Q: What is the target?

A: It is a protein from Actinoplanes containing a histidine kinase/HSP90-like ATPase domain, and the sequence may cover only that domain.

Q: The target sequence is: MTPVLMRQWTIDDVHDLRILRAGLREEIVDADLFDPIAVVATEFATNVLRHGTPPATVRLLAEPGRLIVDVSDQDLVGEPQFGLRPRPMGEGGLGLFLVDTFAADCGWYRTERAKHTWASFPAPQ

The starting design, a 63-residue minibinder, is: SRANRRAGWEQVLTEAEIERGNRLLREGLDRARNDPELSDGERESLYFRLDTFERFLERNAQQ

Folding the sequences together gives this model.
Amino acid sequence: MTPVLMRQWTIDDVHDLRILRAGLREEIVDADLFDPIAVVATEFATNVLRHGTPPATVRLLAEPGRLIVDVSDQDLVGEPQFGLRPRPMGEGGLGLFLVDTFAADCGWYRTERAKHTWASFPAPQ
Amino acid sequence: SRANRRAGWEQVLTEAEIERGNRLLREGLDRARNDPELSDGERESLYFRLDTFERFLERNAQQ
Repeated sequence: MTPVLMRQWTIDDVHDLRILRAGLREEIVDADLFDPIAVVATEFATNVLRHGTPPATVRLLAEPGRLIVDVSDQDLVGEPQFGLRPRPMGEGGLGLFLVDTFAADCGWYRTERAKHTWASFPAPQ
Repeated sequence: SRANRRAGWEQVLTEAEIERGNRLLREGLDRARNDPELSDGERESLYFRLDTFERFLERNAQQ
């Protein structure tokens, strides 16, 4: 089954992070689900703003039993790779700890158009 | 197994992971208060993440 796009945001700078959080709050009523997703989405978007190639495109996706956050930037220079967690932008810091703590699964991939970092979260159907 | 490791608020941390989490929380709070290079937007975003993480650590410690 193909994941369903619930909503998408374009993040050009740190001001847009507040808009992202507000939008995620509108889409995710359950605070126990919202907090982990909002934190991880913010970490991924912040990594693009600080260390990637803005703008970041944040997508909230739904599948049976889970939600997915997929964040992409315009990183066309790196070779295609697949991984089970976001590549560290700094040494073993708060960001990696938060993602590892809150996400059920995470990884990354590159397409010809963008680098994508994603995380999944168990959710009621 | 992966099936037994919950995510989000259901995540269960080891004592060592809690200790490391508390260190990172303290360091993050110090940065949020004291780093002159953070813009207001960056500081706001950092406080959001730290506040959420602090609430998680407190809940986990209540186990």

Where do they meet?

A: The site is mostly helical. The target's Val39, Leu94, Phe97, Leu98 and Phe102 offer nonpolar surface, with charged Arg21, Asp32, Asp35, Glu43 and Arg50 around it. The binder covers this with two helices and an N-terminal loop. Every structure and binding outcome here is computed, not measured.

Q: Taking the starting design as the reference, what does L50M in the binder's second helix do?

A: Predicted affinity is lower. Leu50 only grazes the target's Leu94, while methionine settles against it. Elsewhere, binder Arg2 loses its salt bridge to target Asp105, and binder Trp9 its hydrogen bond to the Asp32 backbone. These losses may outweigh the closer fit.

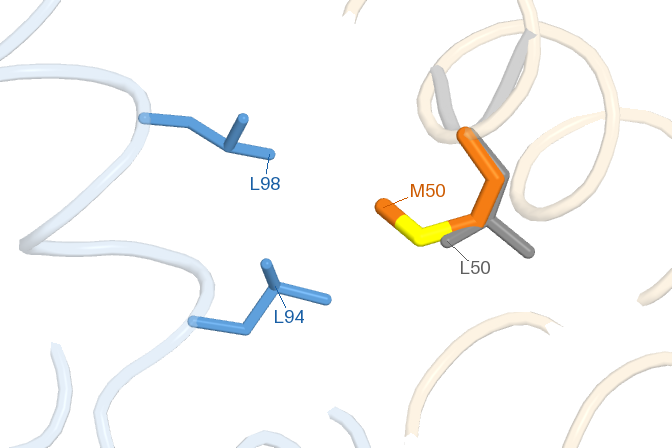
L50M is shown near target Leu94 and Leu98, with the old side chain gray, the new one orange and target residues blue. In every panel, a dashed line is a polar contact in that particular model; a bond that most other predictions lack is treated as absent in the text.

Q: What about L24I, in the first helix?

A: This design is predicted to bind worse. Isoleucine meets the same target residues as leucine: Gly93, Leu94 and Phe97. Branching nearer the backbone may suit the helix or this surface less well, though the local contacts do not explain the result.

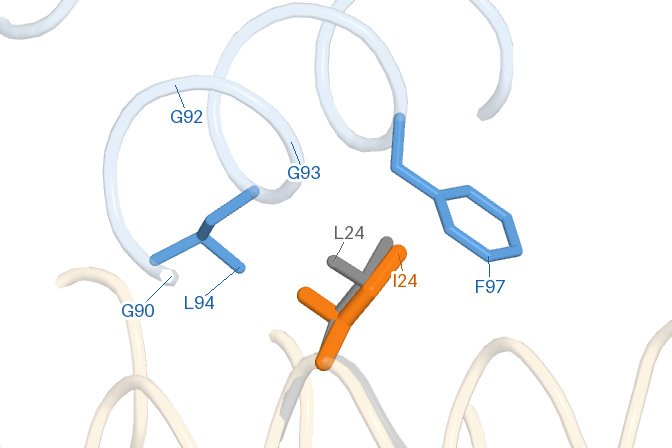
L24I is shown with target Gly93, Leu94 and Phe97.

Q: And R31L, further along that helix?

A: It is expected to be a much weaker binder. Arg31 lies near the target's Arg50, so removing a positive charge might seem helpful. But leucine finds no lasting partner, the binder moves, and its Arg2 and Trp9 lose polar contacts. Why arginine is preferred is unclear.

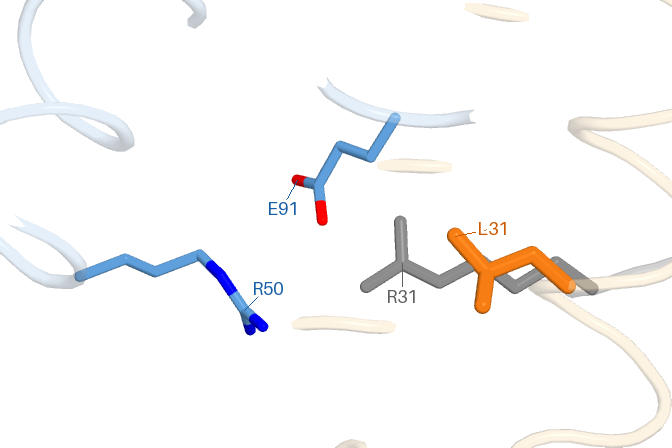
R31L is shown with target Arg50 and Glu91.

Q: How does Q11A, in the N-terminal loop, fare?

A: Predicted affinity is higher, and this design becomes the reference. Gln11 rests against the target's Thr101 and hydrogen-bonds to its backbone, whereas alanine just brushes it. Meanwhile binder Trp9 gains contact with target Phe102, and binder Glu44 with Arg18. The smaller residue may let the loop settle differently, offsetting the lost bond.

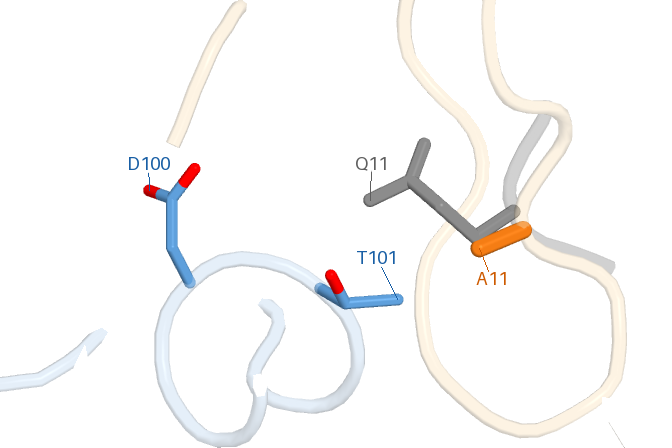
Q11A is shown with target Asp100 and Thr101.

Q: With Ala11 in place, what does L24T do?

A: The design is a far poorer predicted binder. Threonine keeps the target's Leu94 but gives up Gly93 and Phe97. Like isoleucine it branches near the backbone, and it is also shorter and more polar, which suggests that leucine's shape and nonpolar reach both matter.

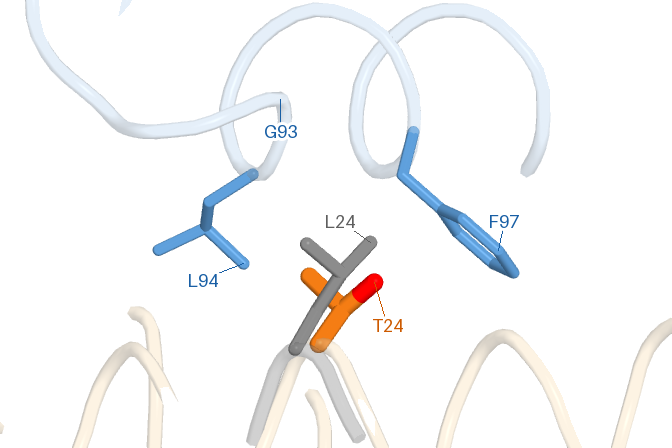
L24T is shown with target Gly93, Leu94 and Phe97.

Q: What happens with S45K, in the second helix?

A: It is predicted to bind much worse, and its placement on the target is uncertain. Ser45 sits lightly against the target's Leu17, Arg21, Thr42 and Thr46. A long, positive lysine may be too big for that space and repelled by Arg21.

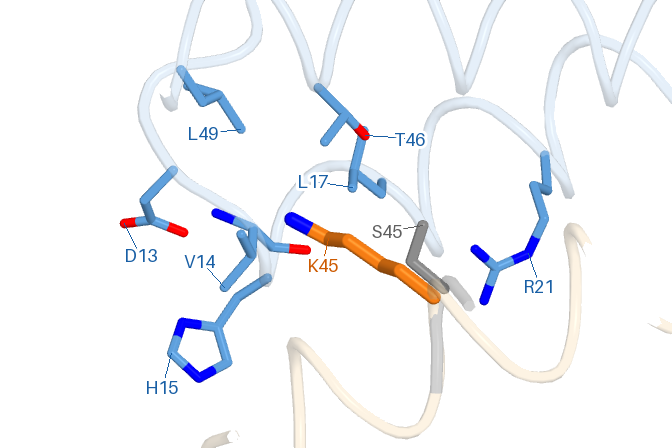
S45K is laid onto the earlier design's pose, near target Leu17, Arg21 and Thr46.

Q: And L13F, in the loop before the first helix?

A: Predicted affinity is far lower, again without a reliable binding position. Leu13 only skims the target's Phe97 and Thr101. A rigid ring may be hard to accommodate there, but the uncertain structure cannot confirm this.

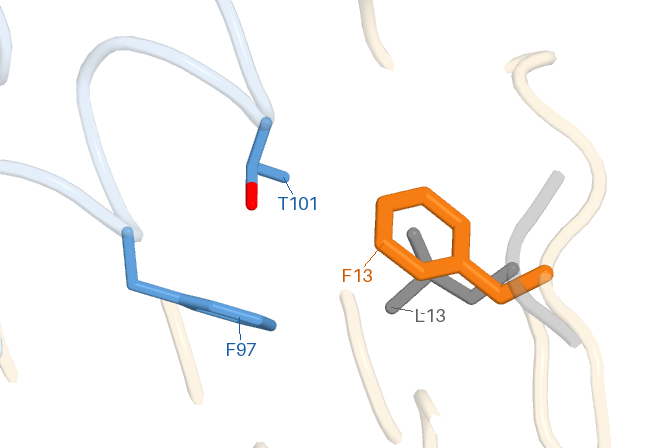
L13F is shown with target Phe97 and Thr101.

Q: What about L13W at the same position?

A: This is also expected to be a much weaker binder. Tryptophan does press against the target's Phe97 and Thr101, but binder Leu24 loses Gly93 and Leu94, and binder Phe53 loses Leu94 too. The ring seems to gain local contact at the expense of the neighboring nonpolar patch.

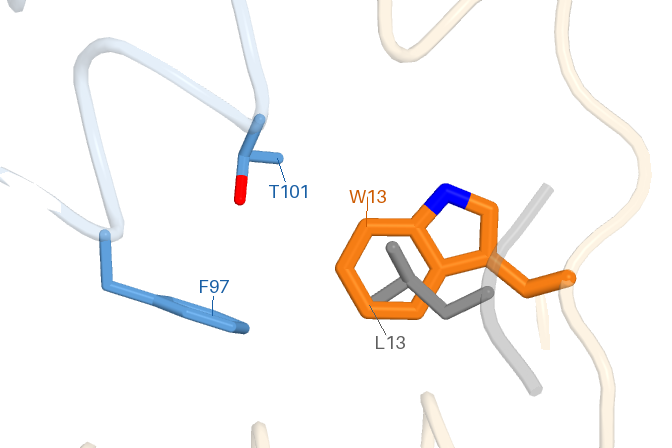
L13W is shown with target Phe97 and Thr101.

Q: What does the loop replacement W9I do?

A: The design is predicted to bind far worse. Trp9 spans the target's Asp32, Asp35, Pro36 and Phe102, and isoleucine holds none of them. Binder Ala7 also leaves target Ala104, and the backbone hydrogen bond from binder Gly8 to Phe102 disappears. The broad ring probably anchors this stretch of loop.

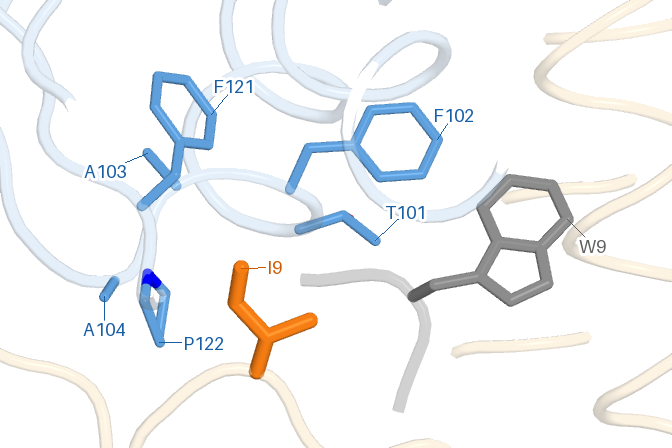
W9I is shown near target Thr101, Phe102, Ala104 and Pro122, with the old binder laid onto the new pose.

Q: How does L13H compare with the reference?

A: It is a poorer predicted binder. Histidine loses leucine's light touch on the target's Phe97 and Thr101, and the binder's loop loses its contacts with Asp32 and Ala104 and its backbone bond to Phe102. Phenylalanine, tryptophan and histidine all bring flat rings, so leucine's shape may fit this junction better.

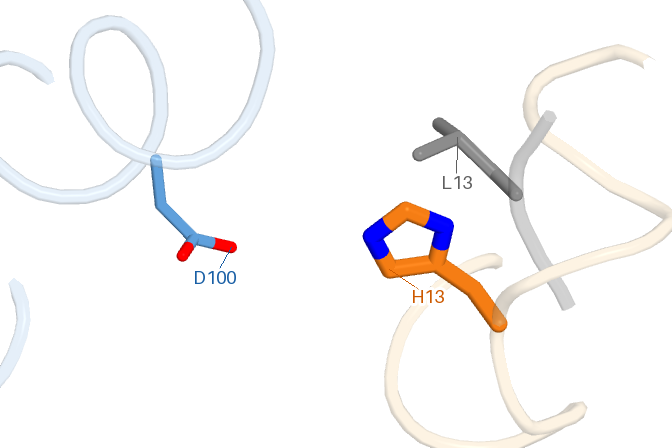
L13H is shown near target Asp100, with the old binder laid onto the new pose.

Q: Back in the second helix, what about L50K?

A: Predicted affinity is about the same, so the reference stays. Leu50 now lies against the target's Leu94, and lysine drops that contact. Binder Leu25 picks up Leu94, perhaps compensating, while binder Glu44 loses Arg18 and Arg21. Taken with L50M, this suggests that touching Leu94 from position 50 is not decisive.

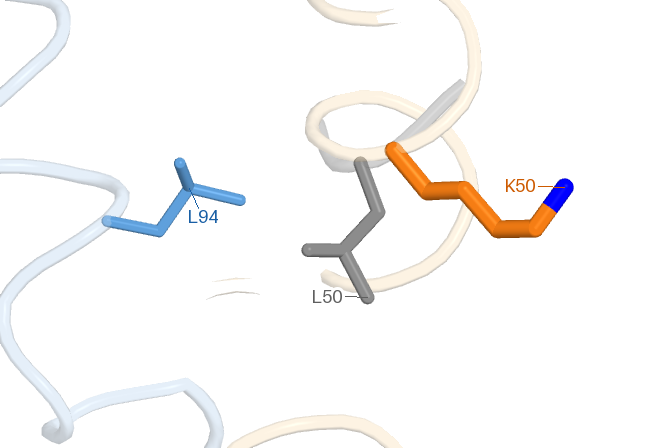
L50K is shown with target Leu94.

Q: And R20M, in the first helix?

A: The design is expected to be a weaker binder. Arg20 lies along the target's Phe97, which methionine hardly reaches. Arginine's long chain and flat, charged tip can suit an aromatic ring, which may explain the preference. A new salt bridge from binder Arg49 to target Glu91 does not make up the difference.

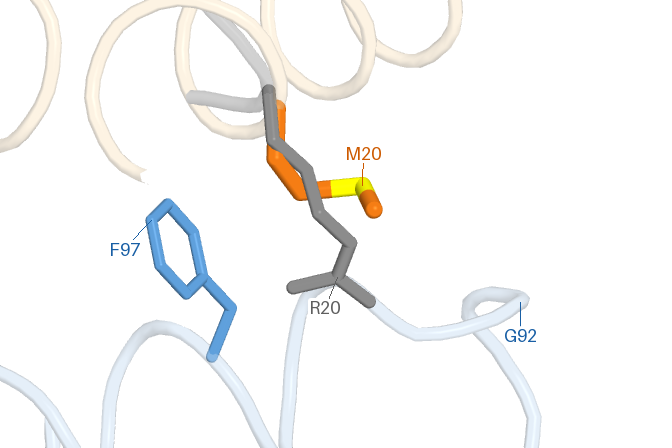
R20M is shown with target Gly92 and Phe97.

Q: What does R49M do in the second helix?

A: It is predicted to bind better and becomes the reference. Arg49 contacts the target's Thr42 and forms a salt bridge with Glu43. Methionine gives up Glu43, keeps Thr42, and adds Val39 and Leu98. Binder Ser45 also gains a hydrogen bond to target Arg21 as Glu44 loses its salt bridge there, and binder Phe48 reaches Phe34. Covering nonpolar surface is apparently worth more here than pairing charges.

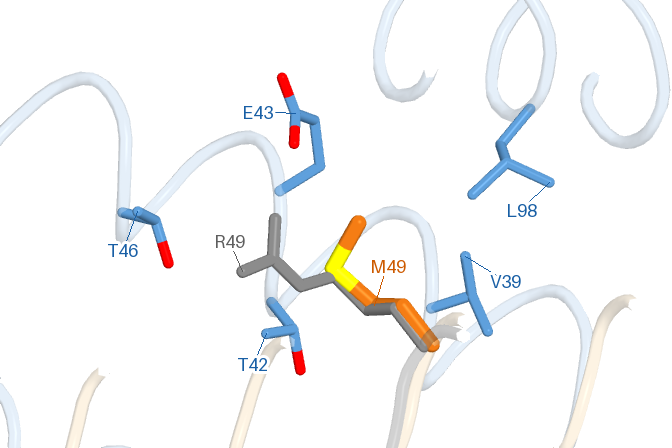
R49M is shown with target Val39, Thr42, Glu43 and Leu98.

Q: With Ala11 and Met49 carried forward, what about Y47F?

A: Predicted affinity is essentially unchanged, and the reference stays. Neither ring keeps in contact with the target, so the hydroxyl removed from the second helix probably has no role at the interface.

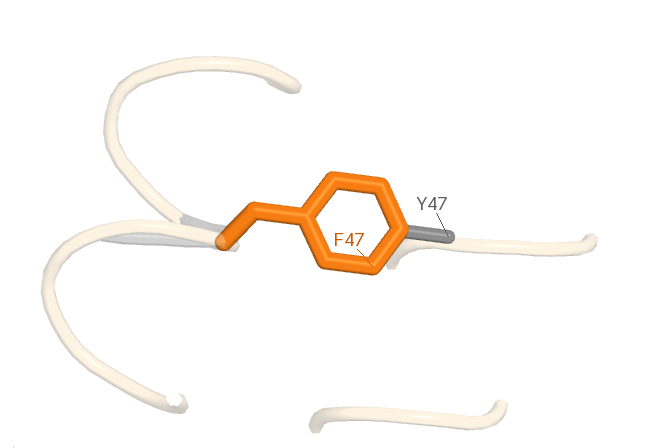
Y47F is shown with no target residue close enough to draw.

Q: How does G21E, in the first helix, fare?

A: It is a much poorer predicted binder. Gly21 just grazes the target's Phe97. Glutamate pushes against that ring, the binder shifts, and its loop loses Ala104, Pro122 and the backbone bond to Phe102. Having no side chain probably lets the helix lie close.

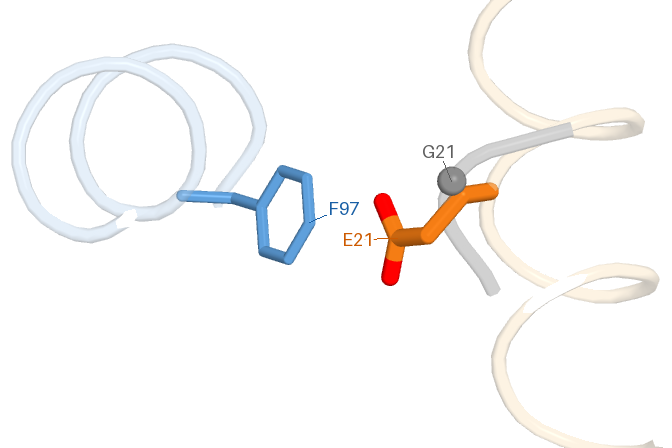
G21E is shown with target Phe97.

Q: And A16E, in the same helix?

A: It is predicted to bind about as well as the reference and is not kept. Neither residue engages the target, which may be why the added charge is tolerated.

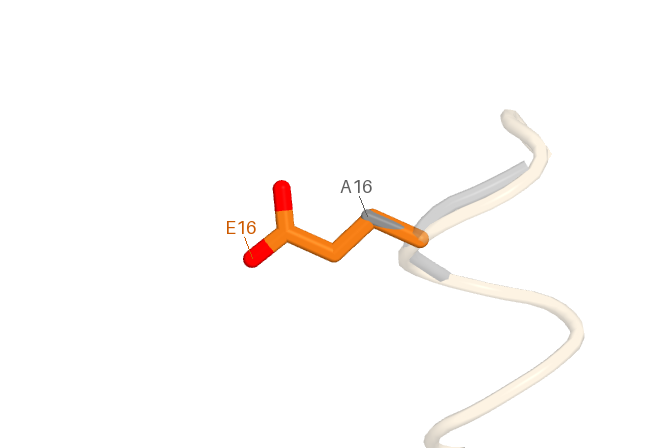
A16E is shown with no target residue close enough to draw.

Q: Which design is best overall?

A: The one carrying Q11A/R49M. It is expected to be a far stronger binder than the start, and its interface is modelled with confidence.

Its sequence is: SRANRRAGWEAVLTEAEIERGNRLLREGLDRARNDPELSDGERESLYFMLDTFERFLERNAQQ

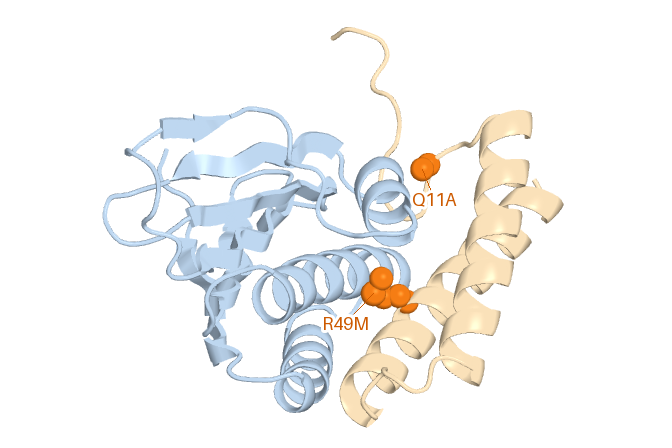
The final complex shows the target in pale blue and the binder in pale orange, with the Q11A/R49M side chains as orange spheres.

Q: What does this target want from a binder?

A: The predictions favor a close nonpolar fit. The binder's Leu24 covers target Gly93, Leu94 and Phe97, and its flexible, uncharged Met49 meets Val39, Thr42 and Leu98. Binder Phe48, Phe53 and Phe56 extend that surface, and binder Glu44 and Arg55 pair with target Arg18 and Asp35, though no replacement tests these residues.

In the binder's loop, the predictions favor the broad ring of Trp9, a small Ala11, leucine at 13 and Gly8's backbone bond to target Phe102. In its helices, they favor arginine at 20 and 31, glycine at 21 and serine at 45. Positions 16, 47 and 50 each tolerate a replacement, although methionine at 50 lowers predicted affinity.

They argue against rings at 13, long charged side chains at 21 or 45, branching near the backbone at 24, and extra local contact that pulls the loop or the nonpolar patch away from the target.